Target, a bacterial DUF3833 domain-containing protein: MQAIVPSWTFFPISNETKGWGIVQDRAGRLTRQFVVTIDGAIDPTGQLTLSEQFHWHDGEQSTRTWVIRSPSQNLYEGKAGDVVGTAFGQAAGNALSWKYVLLLEVEGRKWKVDLDDWMFLQPDEVLINRTKLSKFGFHLGDVTIVFNKQRKE

Starting minibinder: GLIRLINQLLRIARDLRRKAIRRGDDARKKDADFIIRLLRELRDDVEDDGDDDSEEYQDKFYDLLFVYNIVFAGRGNLVAKVKNGKVVLEKR

Predicted starting complex, target first:
Amino acid sequence: MQAIVPSWTFFPISNETKGWGIVQDRAGRLTRQFVVTIDGAIDPTGQLTLSEQFHWHDGEQSTRTWVIRSPSQNLYEGKAGDVVGTAFGQAAGNALSWKYVLLLEVEGRKWKVDLDDWMFLQPDEVLINRTKLSKFGFHLGDVTIVFNKQRKE
Amino acid sequence: GLIRLINQLLRIARDLRRKAIRRGDDARKKDADFIIRLLRELRDDVEDDGDDDSEEYQDKFYDLLFVYNIVFAGRGNLVAKVKNGKVVLEKR
């Protein structure tokens, strides 16, 4: 029996969700790994807040909080502390496309890099996330994350 | 000045392009072609505006230097840095 992929919704990443991620450079070599947990809440105005907590394999911890709104059907806008300006999202079918500029700290200096972030919702509340990092059109690397809801026991 | 820095990085990139052609490394040649084009465009903009001190143009140069290092520098390869008004190649 073939599973039918669902239409896009933020539900799988809007409460107690865990993700397993890898970072590869442009040659495809593994550079970092992490586990991320996401807790979401919808405020009284209808805005979605996603609190991300990263635990990197090398022991580093970091956080990011997204504030997301929907100005119209299937369109999204988001802001976060390490994002320049506004992230723009568009949903179609089981997919969400996020595009934004990230401030990436490298050797004590912050660099603006372009992120082309794709999320593909799967059956069983699994989410596959693939992000391409670029600057001036040059591919810099990729991030892949698989999310699933965190189950008690 | 900024024009001199751009010309120095162009010379480095052109040398990498020649080496890529010699080795038959098409992917590296394409990357070199691309960064050479971006550097030439920046140089043209600086020359057309006559503003060698523009913060915007300086930021673009350093962004291109950052890209150069990601694309071409690696373990055991030389990193391009600006020291004393010059682009120099150093081990990381």

All structures and outcomes here came from computational prediction, and none was measured in an assay.

## Variant 1: V71I

As far as predicted binding went, V71I was detrimental. Val71, on the binder's third helix, had rested against the target's Arg26 and Phe138. Isoleucine added just one carbon, yet no reliable pose emerged, suggesting little spare room. The starting design remained the baseline.

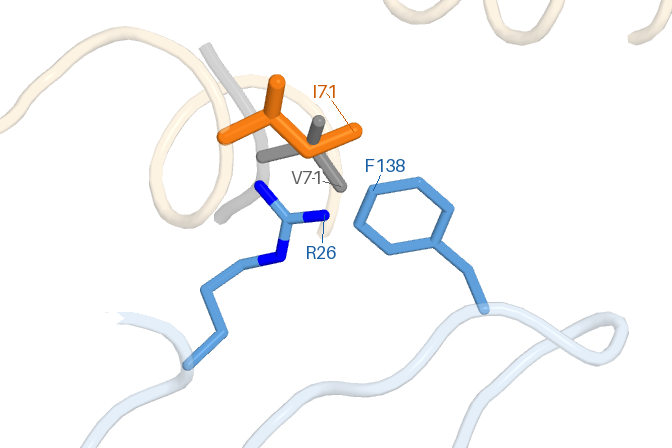
V71I beside target Arg26 and Phe138, with the old side chain gray, the new one orange and target residues blue. Dashes in these pictures mark polar contacts in a single prediction; the description keeps to bonds found in a majority of the models.

## Variant 2: L64G

L64G greatly weakened modelled binding and was dropped. The binder's Leu64 had lain against Phe136 in a target loop, and the mutant could not be placed with confidence. Glycine probably both removed a hydrophobic contact and loosened helix 3.

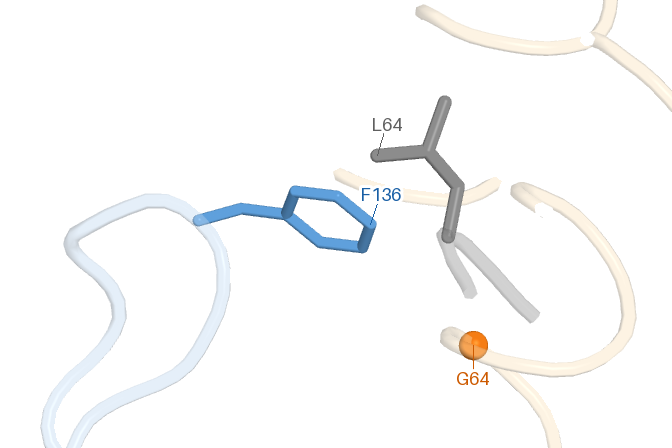
L64G next to target Phe136.

## Variant 3: L38Y+I70Y

With L38Y+I70Y, the baseline stayed the better predicted binder. Leu38 on binder helix 2 had touched target Phe136, while Ile70 on helix 3 had met target Leu140. The mutant's pose was uncertain. Tyrosine may have been too bulky or polar at either site, but the two effects could not be separated.

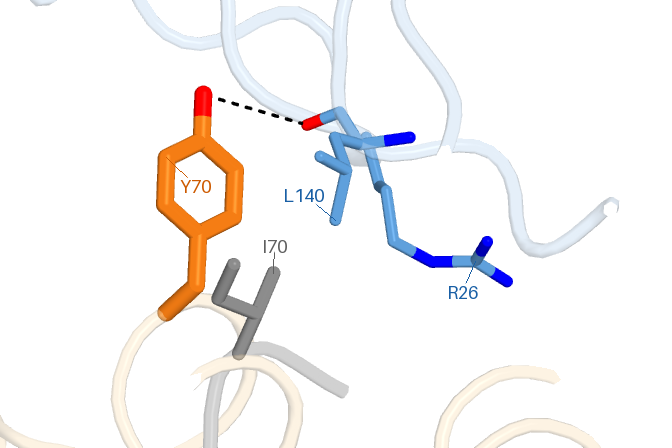
I70Y with target Arg26 and Leu140.

## Variant 4: Y62R+L65I

For computed binding, Y62R+L65I was beneficial, and it became the baseline. The binder's Tyr62 had leaned on target Arg109, whereas Arg62 put a positive charge near that same arginine, which would normally be unfavorable. Position 65, also on helix 3, made no consistent target contact before or after. The contacts did not explain the gain, and neither mutation could be credited alone.

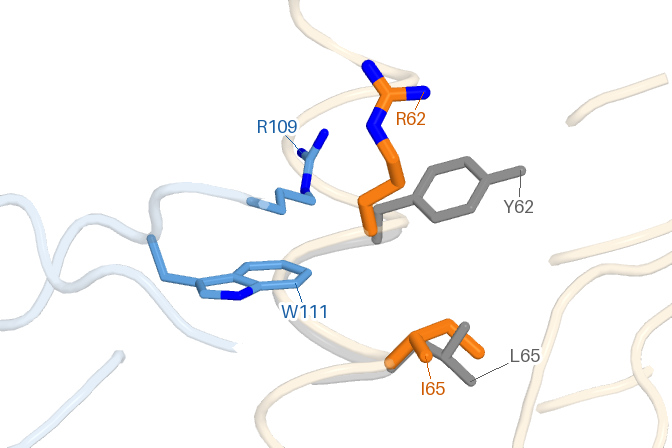
Y62R+L65I with target Arg109 and Trp111.

## Variant 5: Q8L

Q8L sharply weakened predicted binding and was discarded. Gln8, on the binder's first helix, had no lasting contact with the target, yet the mutant lacked a dependable pose. An indirect effect on the binder's fold was possible, though the contacts offered no explanation.

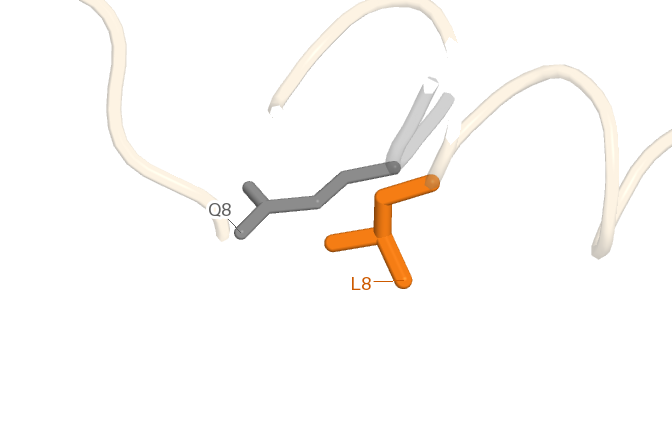
Q8L, with no target residue close enough to draw.

## Variant 6: K86L

With K86L, the baseline was roughly matched as a predicted binder, and it stayed in place. Neither lysine nor leucine at this spot on the binder's second strand engaged the target consistently, which probably explained why losing the charge mattered so little.

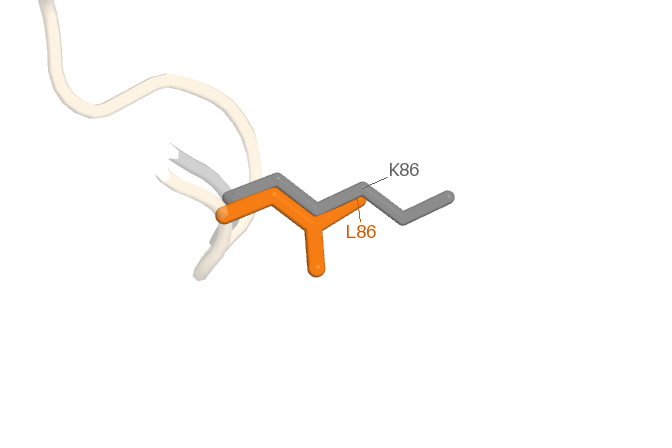
K86L, with no target residue near enough to show.

## Variant 7: F66W+V71I

In terms of modelled binding, F66W+V71I was detrimental, so it was not kept. The binder's Phe66 had sat against target Val106, Trp111 and Lys135. The larger Trp66 held on to Trp111 but traded the others for Val113 and Leu140. Ile71 kept target Phe138 and lost Arg26.

Elsewhere, binder Arg62 reached target Trp111, and binder Phe34 left target Gly137. Since V71I had already hurt on its own in the starting design, the tryptophan was not necessarily to blame.

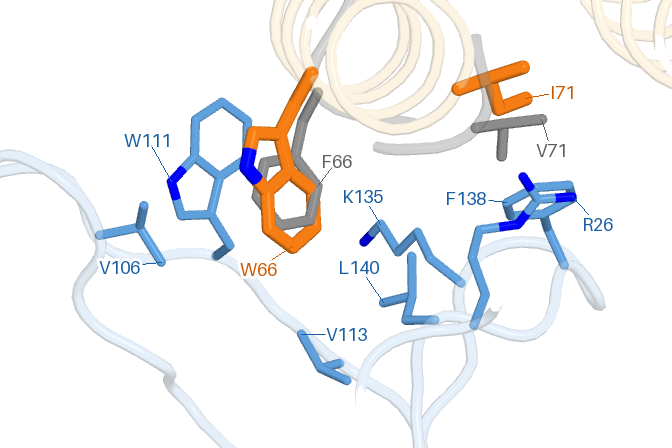
F66W+V71I among target Arg26, Val106, Trp111, Val113, Lys135, Phe138 and Leu140.

## Variant 8: F66D

F66D had essentially no effect on predicted binding, and the baseline kept Phe66. Aspartate gave up the contacts with target Val106 and Lys135, but still touched Trp111 and formed a salt bridge with Arg109. The binder's Asp63 also paired with that arginine, and its Ile70 reached Trp111. Charge pairing and repacking plausibly made up for the missing ring.

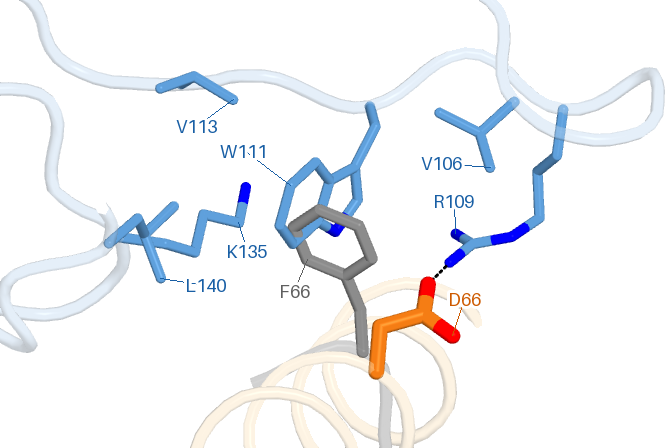
F66D among target Val106, Arg109, Trp111, Val113, Lys135 and Leu140.

## Variant 9: D31G

D31G left the baseline as by far the better predicted binder. Asp31 on binder helix 2 had formed a salt bridge with target Arg26 and touched Phe138. Glycine could do neither, and no convincing pose was found. The charge pair was likely an anchor, although glycine may also have destabilized the helix.

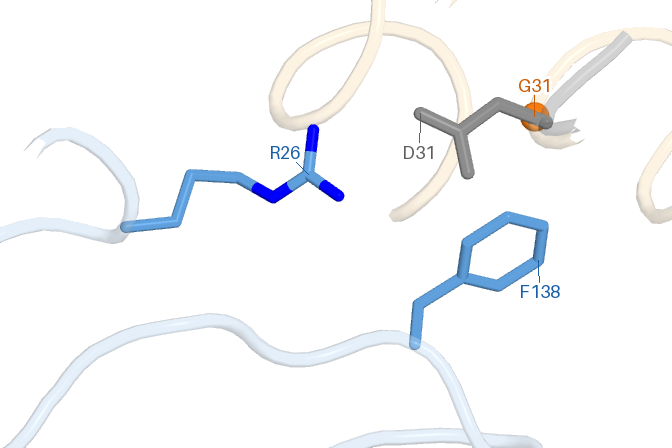
D31G, overlaid on the earlier design's pose, with target Arg26 and Phe138.

## Variant 10: V71F

As far as computed binding went, V71F was strongly detrimental and was rejected. It put an aromatic ring where the binder's small valine had fitted against target Arg26 and Phe138, and the pose became unreliable. Together with the milder penalty for isoleucine, this pointed to a size limit.

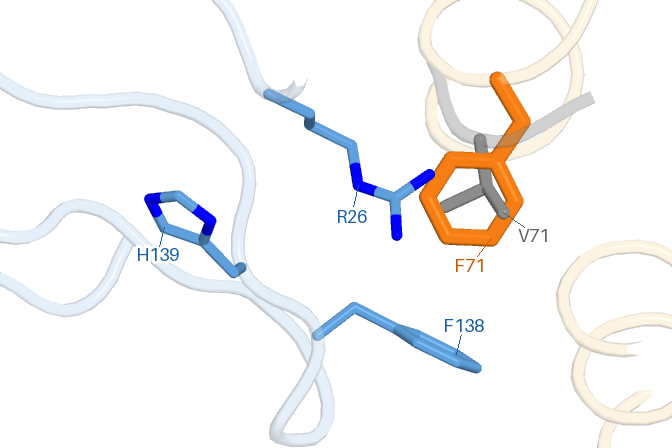
V71F near target Arg26, Phe138 and His139.

## Variant 11: I35V+L38F

I35V+L38F weakened predicted binding, leaving the baseline unchanged. Both sites lay on binder helix 2 and had touched target Phe138. The shorter Val35 had no regular target contact, and Phe38 retained only Phe136. Binder Phe34 also lost target Gly137, and binder Val71 lost target Arg26. Poorer coverage of Phe138 was a likely cause, though neither mutation was tested alone.

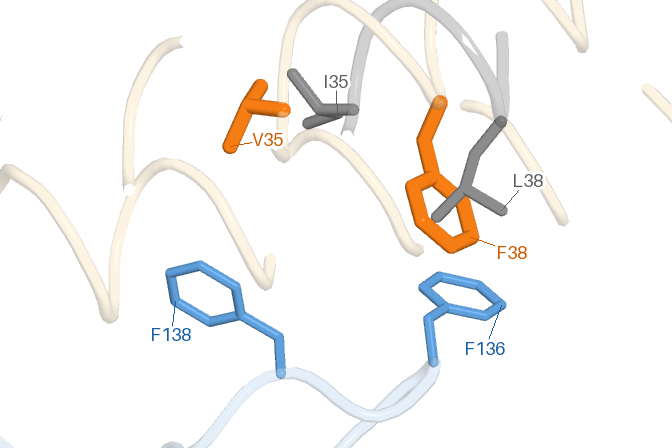
I35V+L38F beside target Phe136 and Phe138.

## Variant 12: I35Y

With I35Y, the baseline was outperformed by a wide margin in predicted binding, and this variant replaced it. Like the isoleucine before it, the binder's Tyr35 lay against target Phe138, but its broad aromatic ring probably covered that side chain better. Binder Arg62 also gained contact with target Trp111, so a small shift across the interface may have contributed.

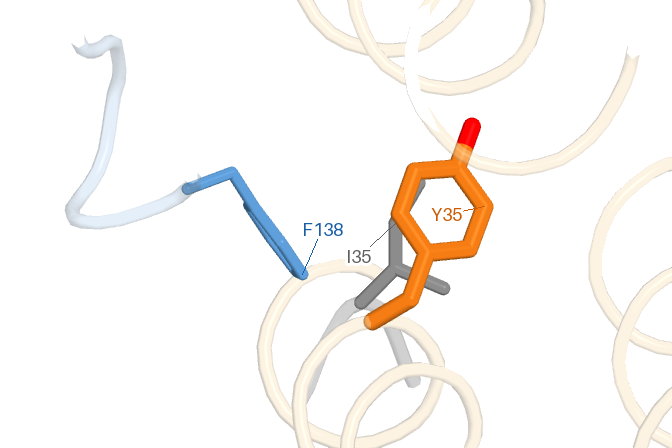
I35Y against target Phe138.

## Variant 13: F34H

For modelled binding, F34H was beneficial, and it was carried into the baseline. Phe34 on binder helix 2 had rested on target Phe136 and Phe138. His34 kept Phe138, touched Gly137 and made a hydrogen bond to the backbone of Phe136. Histidine seemed to suit this loop because it offered a flat ring along with nitrogens able to bond to the main chain.

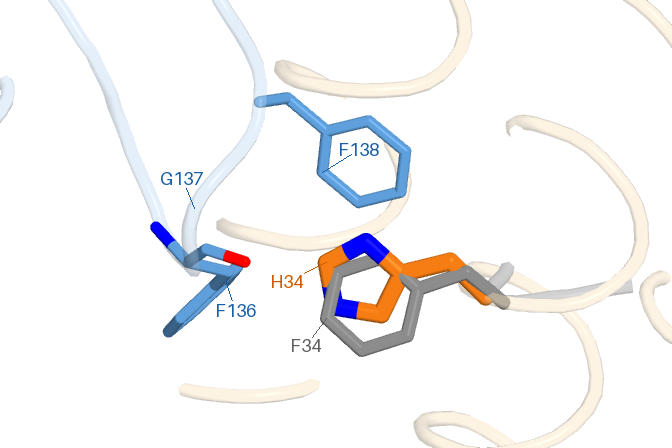
F34H at target Phe136, Gly137 and Phe138.

## Variant 14: R62K

R62K made no real difference to predicted binding, so Arg62 stayed. Both binder side chains touched target Trp111 and placed a positive charge near target Arg109, with lysine also packing against that arginine. The two long, basic residues appeared interchangeable here.

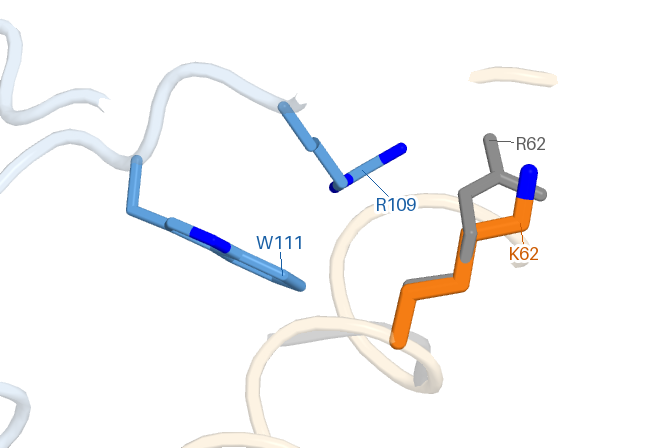
R62K beside target Arg109 and Trp111.

## Variant 15: V71F

When V71F was tried on the updated baseline, that baseline remained much the better predicted binder. This time there was a pose, with Phe71 still against target Arg26 and Phe138, but contacts shifted along binder helix 3. Its Lys60 reached target Phe136, and its Asp63 gained target Arg109 and Trp111. Meanwhile, binder Arg62 lost Trp111, and binder Phe66 lost target Val106 and Lys135. The ring had apparently been accommodated by nudging the helix into a poorer position.

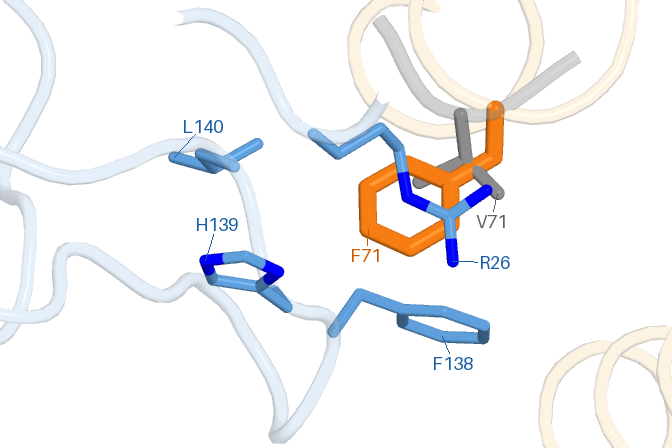
V71F with target Arg26, Phe138, His139 and Leu140.

## The final design and what the target favored

The best design carried F34H+I35Y+Y62R+L65I. It had a confidently modelled interface and was predicted to bind far better than the start.

Final sequence: GLIRLINQLLRIARDLRRKAIRRGDDARKKDADHYIRLLRELRDDVEDDGDDDSEEYQDKFRDLIFVYNIVFAGRGNLVAKVKNGKVVLEKR

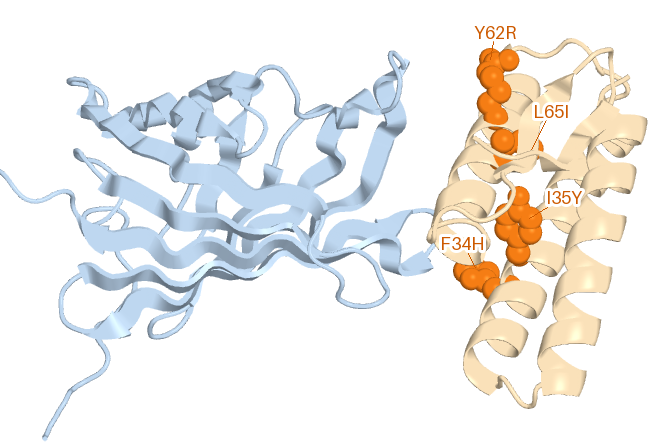
The final complex, with the target pale blue, the binder pale orange and side chains that differ from the start as orange spheres.

The predictions favored close coverage of the target's Phe136–Phe138 loop. On binder helix 2, that meant a hydrogen-bonding histidine at 34, an aromatic tyrosine at 35 and leucine at 38. On helix 3, Leu64 and Val67 supplied further hydrophobic contact, Ile70 met target Leu140, and a small valine suited position 71.

Charge pairs flanked this patch, joining binder Asp31 to target Arg26, binder Asp63 to target Lys135 and binder Arg92 to target Glu107, though only Asp31 was tested. The region around target Trp111 and Arg109 was more forgiving, accepting phenylalanine or aspartate at binder position 66 and arginine or lysine at 62.

The predictions argued against enlarging binder Val71, placing glycine at 31 or 64, and replacing Gln8 with leucine despite its lack of steady target contact. Aromatics at 38 and 70 also looked unpromising, but they were only tried alongside other mutations.